# Side-chain changes in a minibinder against Csm2

The target was Csm2 from Thermotogaceae, a protein of the type III-A CRISPR system. The sequence used may represent a single domain.

Target sequence: MINLQEIKGLQKLSDWDVSKMIGFSENVAKGIISKRITITQIRRFHSHITKIWSRYSMNRSSYLKDSGRFKREILDEIIFVKAFLAYQTGRQEELKDLQDVLSEAIDKIKDHQDFEFFKKFYDSIIAYFKYYEQMPSEHYENLQKGGRGR

Starting minibinder, 91 residues: NELEEYKEELELLKLFRDTAIKVLESDDFEDKYEMYGDALFDAGDFLDDAASAIAAKAKEAKTEEEKKKALKELIAEFEKAIKKLEKKIAQ

Backbone model:
């Protein structure tokens, strides 16, 4: 089981030590593989996150100057992704751990610095997922040793 | 805890319906549709076969009128699902 307390204990997402965040993201990716979560299940919310990031990146200087606009156009939309993940997880319960992780991280996004950190965290999860996806299937079965969680 | 799961789903469906209505009524429709539309139709795809068919057709919508029509159809499916779930909770 993923240790959500590591994220829950943060005041702001960007307070998280980068080295610890990277290690955490690898463990999340191992969980994705061991639960046999498919690329199709990930692609949808991945598309939503990517679209929000693209809008943020194209207008970064404006969002830095106008926190109200940042809230209305970026924070409110990433919170909507949280709701979508909850709904998808209700149909696809194997997503529960991933939904919990992303939901906790989104809850710690307070400003632009946190949102940029969230994107790094998210990208790390995806990078490790792609790495482990390419391994032979016998390796997938070993990823969940010691299981969880409990 | 089946009742609590129904209540949670009901709150999510109401949020999706209300968000879709806000997009439909927005002065900057194309911008709001670009940001929220895909997620709303993806939620519809998980709802039932009728909403899934609407989501599939919405991918081919090119004009503002076609996009608004698809969104109105999706709102109707969310309303049906909300009413069904409210009946389940009430019994």
């Amino acid at each position: 089981m993923i240790n959500l307390q590591e994220i829950k204990g943060l005041q702001k997402l960007s307070d998280w030590d980068v080295s610890k965040m990277i290690g955490f993201s690898e463990n999340v990716a191992k969980g994705i593989i061991s639960k046999r979560i498919t690329i199709t299940q990930i692609r949808r919310f991945h598309s939503h996150i990517t679209k929000i990031w693209s809008r943020y990146s194209m207008n970064r200087s404006s969002y830095l100057k106008d926190s109200g606009r940042f809230k209305r156009e970026i924070l409110d939309e990433i919170i909507f992704v949280k709701a979508f993940l909850a709904y998808q997880t209700g149909r696809q319960e194997e997503l529960k751990d991933l939904q919990d992780v992303l939901s906790e991280a989104i809850d710690k996004i307070k400003d632009h610095q946190d949102f940029e950190f969230f994107k790094k965290f998210y990208d790390s999860i995806i990078a490790y997922f792609k790495y482990y996806e390419q391994m032979p299937s016998e390796h997938y079965e070993n990823l969940q040793k010691g299981g969880r969680g409990r | 805890n089946e009742l609590e799961e129904y209540k949670e789903e009901l709150e999510l469906l109401k949020l999706f319906r209300d968000t879709a209505i806000k997009v439909l009524e927005s002065d900057d429709f194309e911008d709001k549709y670009e940001m929220y539309g895909d997620a709303l139709f993806d939620a519809g795809d998980f709802l039932d076969d009728a909403a899934s068919a609407i989501a599939a057709k919405a991918k081919e919508a090119k004009t503002e009128e076609e996009k608004k029509k698809a969104l109105k159809e999706l709102i109707a499916e969310f309303e049906k699902a909300i009413k069904k779930l409210e009946k389940k909770i009430a019994q």

The site was a largely helical surface of the target. Its aromatic residues F80, F84 and Y87 formed a hydrophobic patch with A83 and A86. Around this lay the basic R44, K51, R55 and R91, the polar H48 and Q88, and the acidic E73 and E77. The starting binder met this surface with helices 1 and 2.

Each trial made one change to the binder and was compared with the baseline, meaning the best design up to that point. All structures and binding effects described here were computed, and none was measured.

## Trial 1: A39V

By the model's reckoning, the A39V variant was a stronger binder than the starting design. In binder helix 2, A39 had rested against target H48 and F80. Valine kept both and also reached target F84, suggesting that its branched side chain filled the space beside these rings better. Binder L15 gained contact with target F80, while binder D31 lost its salt bridge to target R55, and binder M35 and Y36 left target E77. A39V was carried forward.

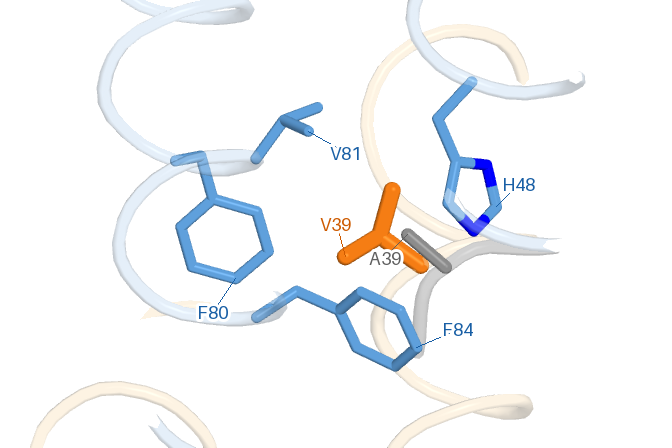
A39V beside target H48, F80, V81 and F84, with the old side chain in gray, the new one in orange and target residues in blue. Each close-up shows one of several predicted models, with close polar atoms joined by dashes; the text goes by what most predictions agree on, which may be fewer bonds.

## Trial 2: F46Y

Applied to this binder, F46Y was predicted to be neutral for binding. F46, in binder helix 2, lay against target R44, F84, Y87, Q88 and R91, with a backbone hydrogen bond to R91. Tyrosine preserved all of this and added a hydrogen bond to Q88. That bond may only have repaid the cost of taking the hydroxyl out of water. The baseline kept F46.

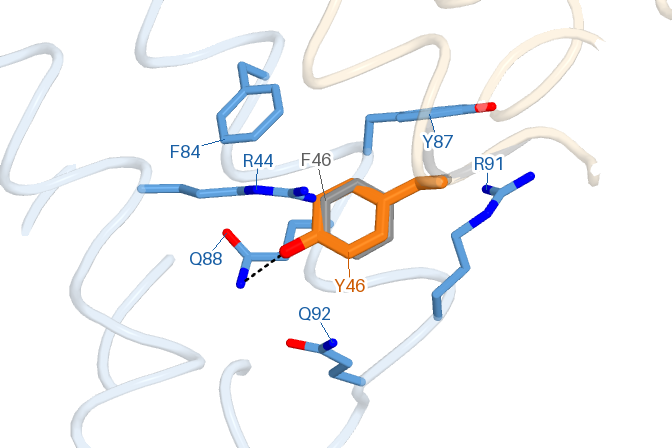
F46Y with target R44, F84, Y87, Q88, R91 and Q92.

## Trial 3: F16M

The model's output for F16M was essentially unaltered binding. In binder helix 1, F16 had spanned target F80, A83, F84 and Y87, and methionine reached all but F84. Binder A43 gained contact with target F84 and a backbone hydrogen bond to target Y87, while binder L12, L15 and F46 lost some packing. A long, flexible hydrophobic chain apparently could stand in for the ring, but the change was not adopted.

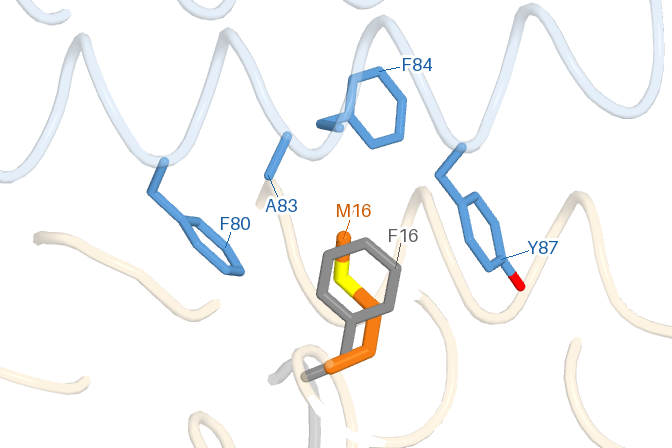
F16M with target F80, A83, F84 and Y87.

## Trial 4: F46G

With F46G, predicted binding weakened. Glycine retained the backbone hydrogen bond to target R91, but had no side chain to cover target R44, F84, Y87, Q88 and R91. Losing that packing was the likely cause, and glycine's low helix propensity may have contributed. A contact gained between binder A43 and target F84 did not make up the difference, and the change was dropped.

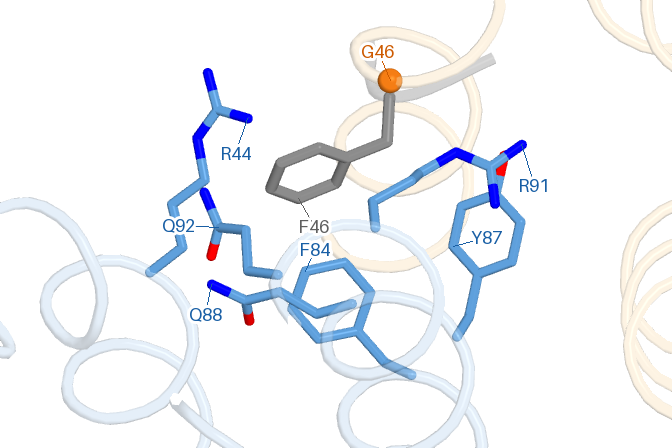
F46G with target R44, F84, Y87, Q88, R91 and Q92.

## Trial 5: M35R

Introduced into the baseline, M35R produced a gain in computed binding. In the baseline, M35 of binder helix 2 had touched only target E73. Arginine lay along target R55, E73 and E77 and formed salt bridges with the glutamates, while binder Y36 regained contact with target E77. Pairing with this acidic patch probably outweighed repulsion from the nearby target R55. M35R joined A39V in the baseline.

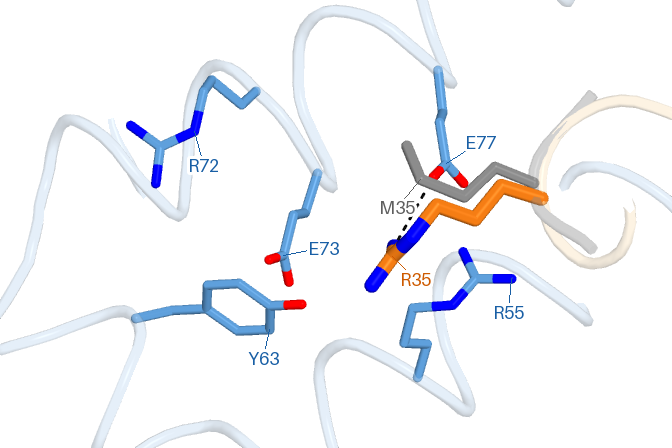
M35R with target R55, Y63, R72, E73 and E77.

## Trial 6: L47F

By the model's reckoning, the L47F variant was a far weaker binder than the baseline. L47, in binder helix 2, had only grazed target Y87 and R91. Phenylalanine settled against Y87, but binder A43 lost its own contact with that ring. Target R44 also lost its salt bridge with binder D42 and its contact with binder F46. The bulkier side chain may have displaced its neighbors from their partners. L47 was retained.

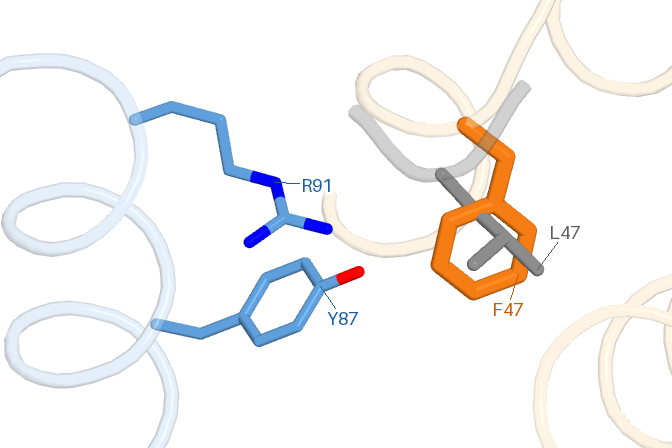
L47F with target Y87 and R91.

## Trial 7: E34R

Applied to this binder, E34R was predicted to be detrimental to binding. E34, in binder helix 2, had made a salt bridge and a backbone hydrogen bond with target K51. Arginine kept only the backbone bond. Beyond removing an ion pair, the change brought a positive charge toward target K51 and R55, so repulsion was a plausible cause. It was not carried forward.

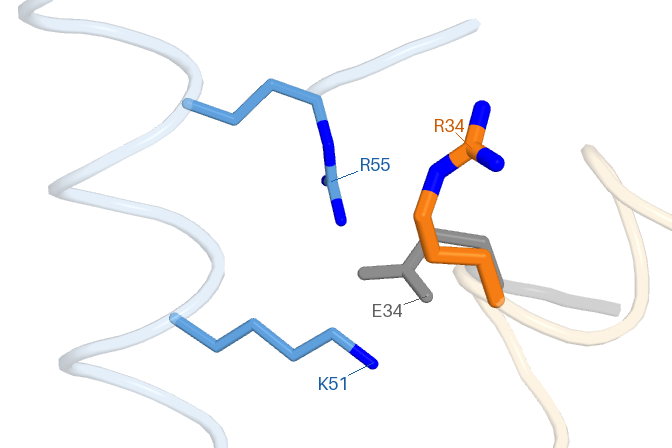
E34R with target K51 and R55.

## Trial 8: A43V

The model's output for A43V was improved binding. A43, in binder helix 2, had sat against target F84 and Y87, and valine had the same partners. Elsewhere, binder E9 gained contact with target Y87, and binder L15 lost contact with target F80. The contacts alone did not explain the gain, though valine may have buried the aromatic rings more fully. The baseline became M35R/A39V/A43V.

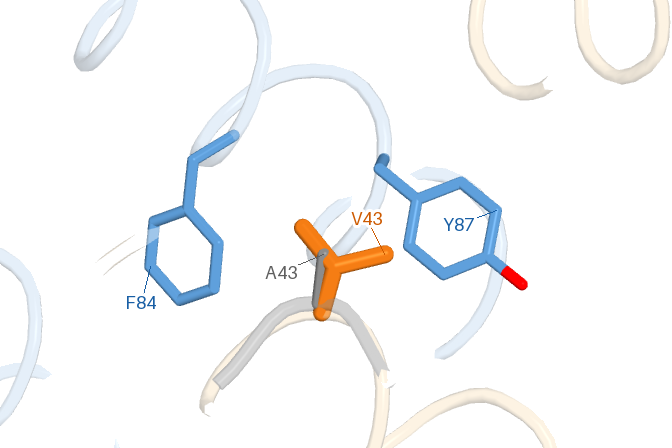
A43V with target F84 and Y87.

## Trial 9: F46E

With F46E, modelled binding weakened. Glutamate formed a salt bridge with target R44 and kept the backbone hydrogen bond to target R91, but gave up the ring's packing against target R44, F84, Y87 and Q88. Even between arginines, a complementary charge appeared to be worth less here than nonpolar bulk. The baseline was unchanged.

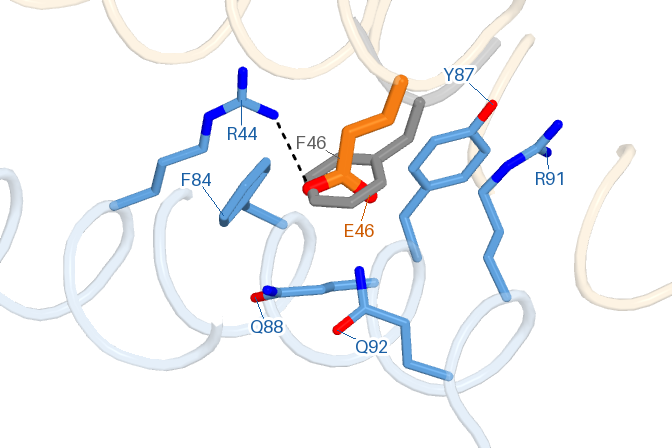
F46E with target R44, F84, Y87, Q88, R91 and Q92.

## Trial 10: F16L

Introduced into the baseline, F16L produced a large loss in predicted binding. Leucine touched target F80 but no longer A83, F84 or Y87. Binder F46 also lost contact with target R44, while binder E9 gained a hydrogen bond to target Y87. Since methionine had been tolerated on an earlier baseline, the position seemed to need reach across the patch, which the shorter, branched leucine lacked. F16 was retained.

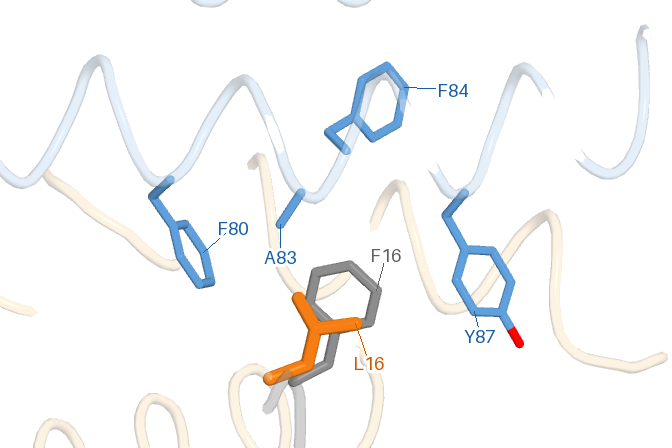
F16L with target F80, A83, F84 and Y87.

## Trial 11: F46S

By the model's reckoning, the F46S variant bound more weakly than the baseline. Like glycine, serine preserved only the backbone hydrogen bond to target R91. Its small polar side chain presumably could not replace the ring against target R44, F84, Y87 and Q88. The change was discarded.

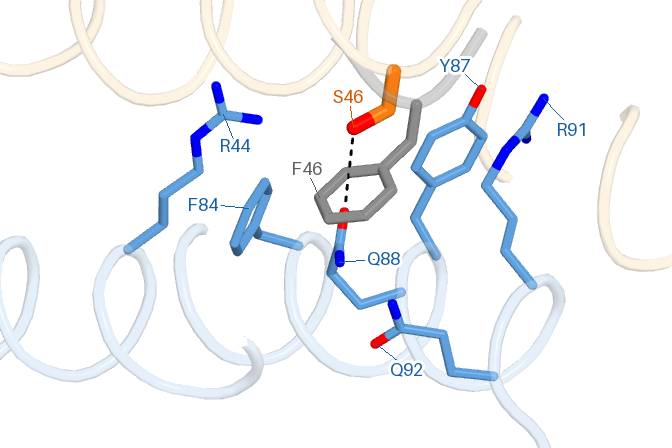
F46S with target R44, F84, Y87, Q88, R91 and Q92.

## Trial 12: V43N

Applied to this binder, V43N was predicted to impair binding. Asparagine stayed against target F84 but lost valine's contact with target Y87. Binder F16 also left target F84, and binder E34 lost a salt bridge to target R55, although binder L15 and D42 gained packing with target F80 and H48, respectively. A polar amide was probably a poor match for this aromatic surface. V43 stayed in the baseline.

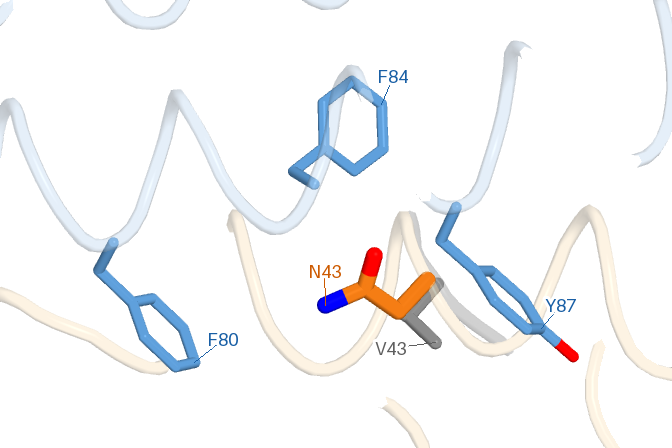
V43N with target F80, F84 and Y87.

## Trial 13: D42E

The model's output for D42E was impaired binding. D42, in binder helix 2, had lain against target R44 and F84, with a salt bridge to R44 and a hydrogen bond to target H48. Glutamate kept the salt bridge and the F84 contact, but lost the H48 bond and the close fit against R44. With the charge unchanged, the extra methylene likely put the carboxylate out of position. D42 was retained.

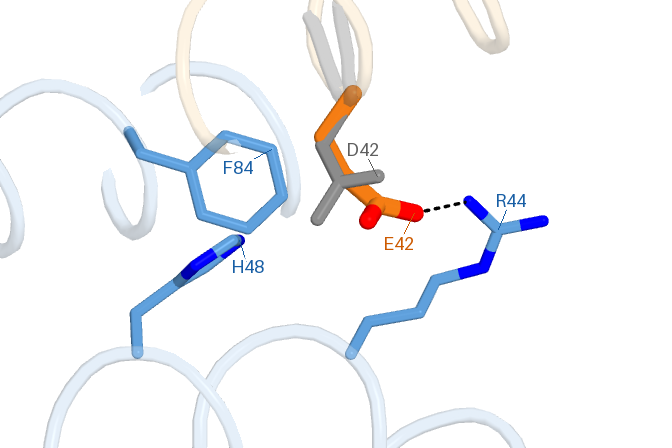
D42E with target R44, H48 and F84.

## Trial 14: F46Y

With F46Y, now tested on the M35R/A39V/A43V baseline, predicted binding held steady. Tyrosine kept the contacts of phenylalanine, added packing against target R91 and again formed a hydrogen bond to target Q88. As in trial 2, the site seemed to accommodate the hydroxyl without benefiting from it. The change was not adopted.

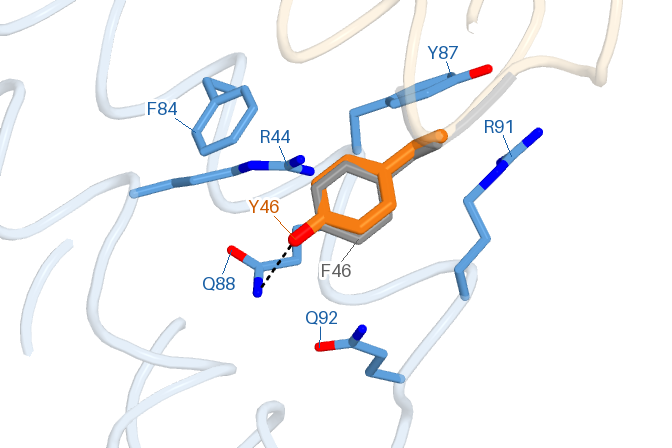
F46Y with target R44, F84, Y87, Q88, R91 and Q92.

## Trial 15: E34Y

Introduced into the baseline, E34Y produced no net change in computed binding. Tyrosine gave up glutamate's salt bridges to target K51 and R55, but kept the backbone hydrogen bond to K51 and leaned against that lysine. This packing may have offset the lost ion pairs. The result also suggested that E34R had suffered from its positive charge more than from the missing acid. The baseline kept E34.

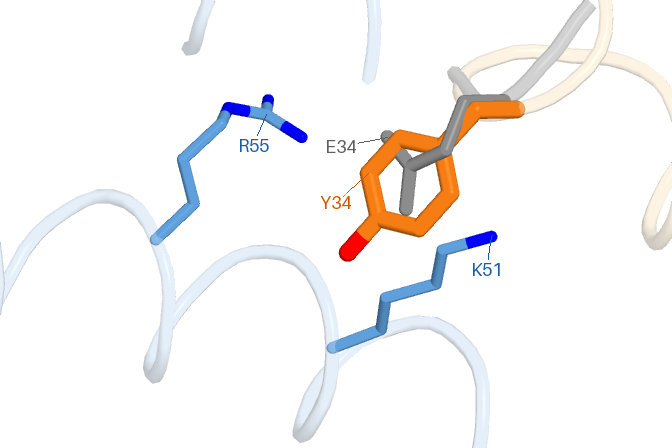
E34Y with target K51 and R55.

## Trial 16: F46L

By the model's reckoning, the F46L variant was about as good a binder as the baseline. Leucine lost contact with target R44, but still met target F84, Y87 and Q88 and kept the backbone hydrogen bond to target R91. Set beside glycine, serine and glutamate, this implied that the position needed hydrophobic bulk but not necessarily a ring. F46 remained in place.

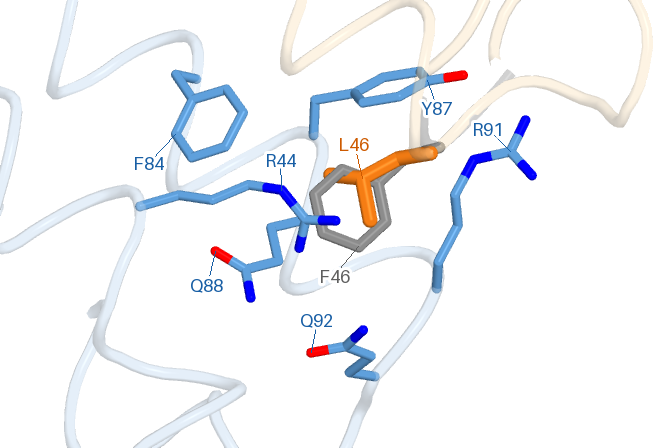
F46L with target R44, F84, Y87, Q88, R91 and Q92.

## Trial 17: L47H

Applied to this binder, L47H was predicted to be neutral for binding. Where leucine had only brushed target Y87 and R91, histidine formed a hydrogen bond to Y87, and binder L15 regained contact with target F80. The neighboring contacts lost with L47F survived, perhaps because the smaller, polar ring fitted at the interface edge without crowding it. The baseline was unchanged.

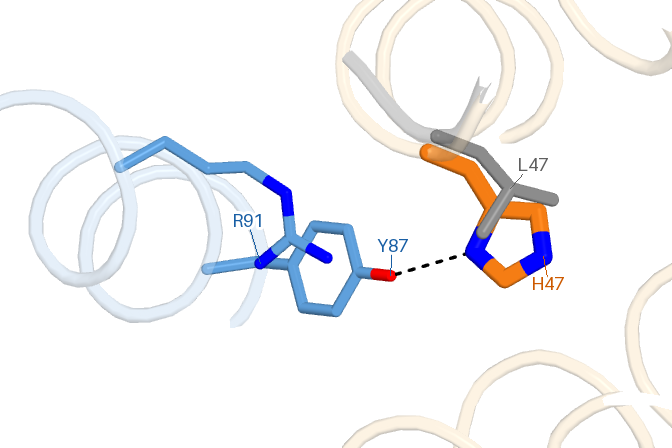
L47H with target Y87 and R91.

## Trial 18: L40R

The model's output for L40R was severely impaired binding. L40, in binder helix 2, had rested against target F80. The variant could not be placed reliably on the target, so its contacts were unknown. One likely explanation was the cost of burying a long, charged side chain against the hydrophobic patch. The change was rejected.

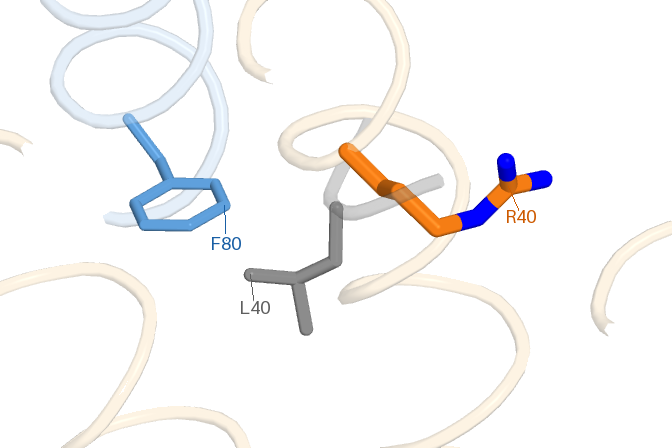
L40R with target F80, shown with the variant laid onto the earlier design's pose.

## Final design

The best design overall was M35R/A39V/A43V. It was predicted to bind far better than the starting design, and its interface was modelled with confidence.

Final sequence: NELEEYKEELELLKLFRDTAIKVLESDDFEDKYERYGDVLFDVGDFLDDAASAIAAKAKEAKTEEEKKKALKELIAEFEKAIKKLEKKIAQ

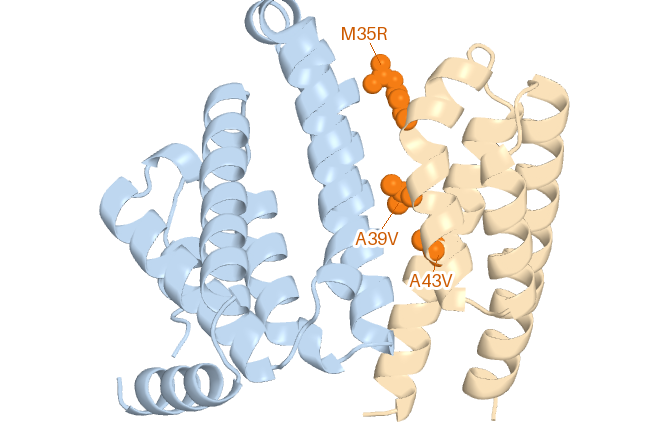
The whole final complex, with the target in pale blue, the binder in pale orange and the side chains changed by M35R/A39V/A43V as orange spheres.

## What the predictions favored against Csm2

The predictions favored close hydrophobic cover of target F80, F84 and Y87, supplied by binder positions 16, 39, 40, 43 and 46 and flanked by binder L12, L13, T19 and Y36. Valine was preferred to alanine at 39 and 43. Position 16 needed the reach of phenylalanine or methionine, and position 46 accepted phenylalanine, tyrosine or leucine. Leucine was much preferred at 40, although arginine was the only alternative tried.

Around this core, the predictions favored side chains suited to the local charge and spacing. Binder R35 paired with target E73 and E77, and the short binder D42 linked target R44 and H48. Binder position 34, beside target K51, took glutamate or tyrosine about equally well. Binder E9, D38 and D45 formed salt bridges with target R91, K51 and R44, respectively, but were not varied. Added hydrogen bonds from binder positions 46 and 47 brought no predicted gain.

The binder changes most to be avoided, given their large predicted losses, were leucine at 16, arginine at 40 and phenylalanine at 47. The predictions also disfavored arginine at 34, the longer glutamate at 42, a polar amide at 43, and small or acidic residues at 46.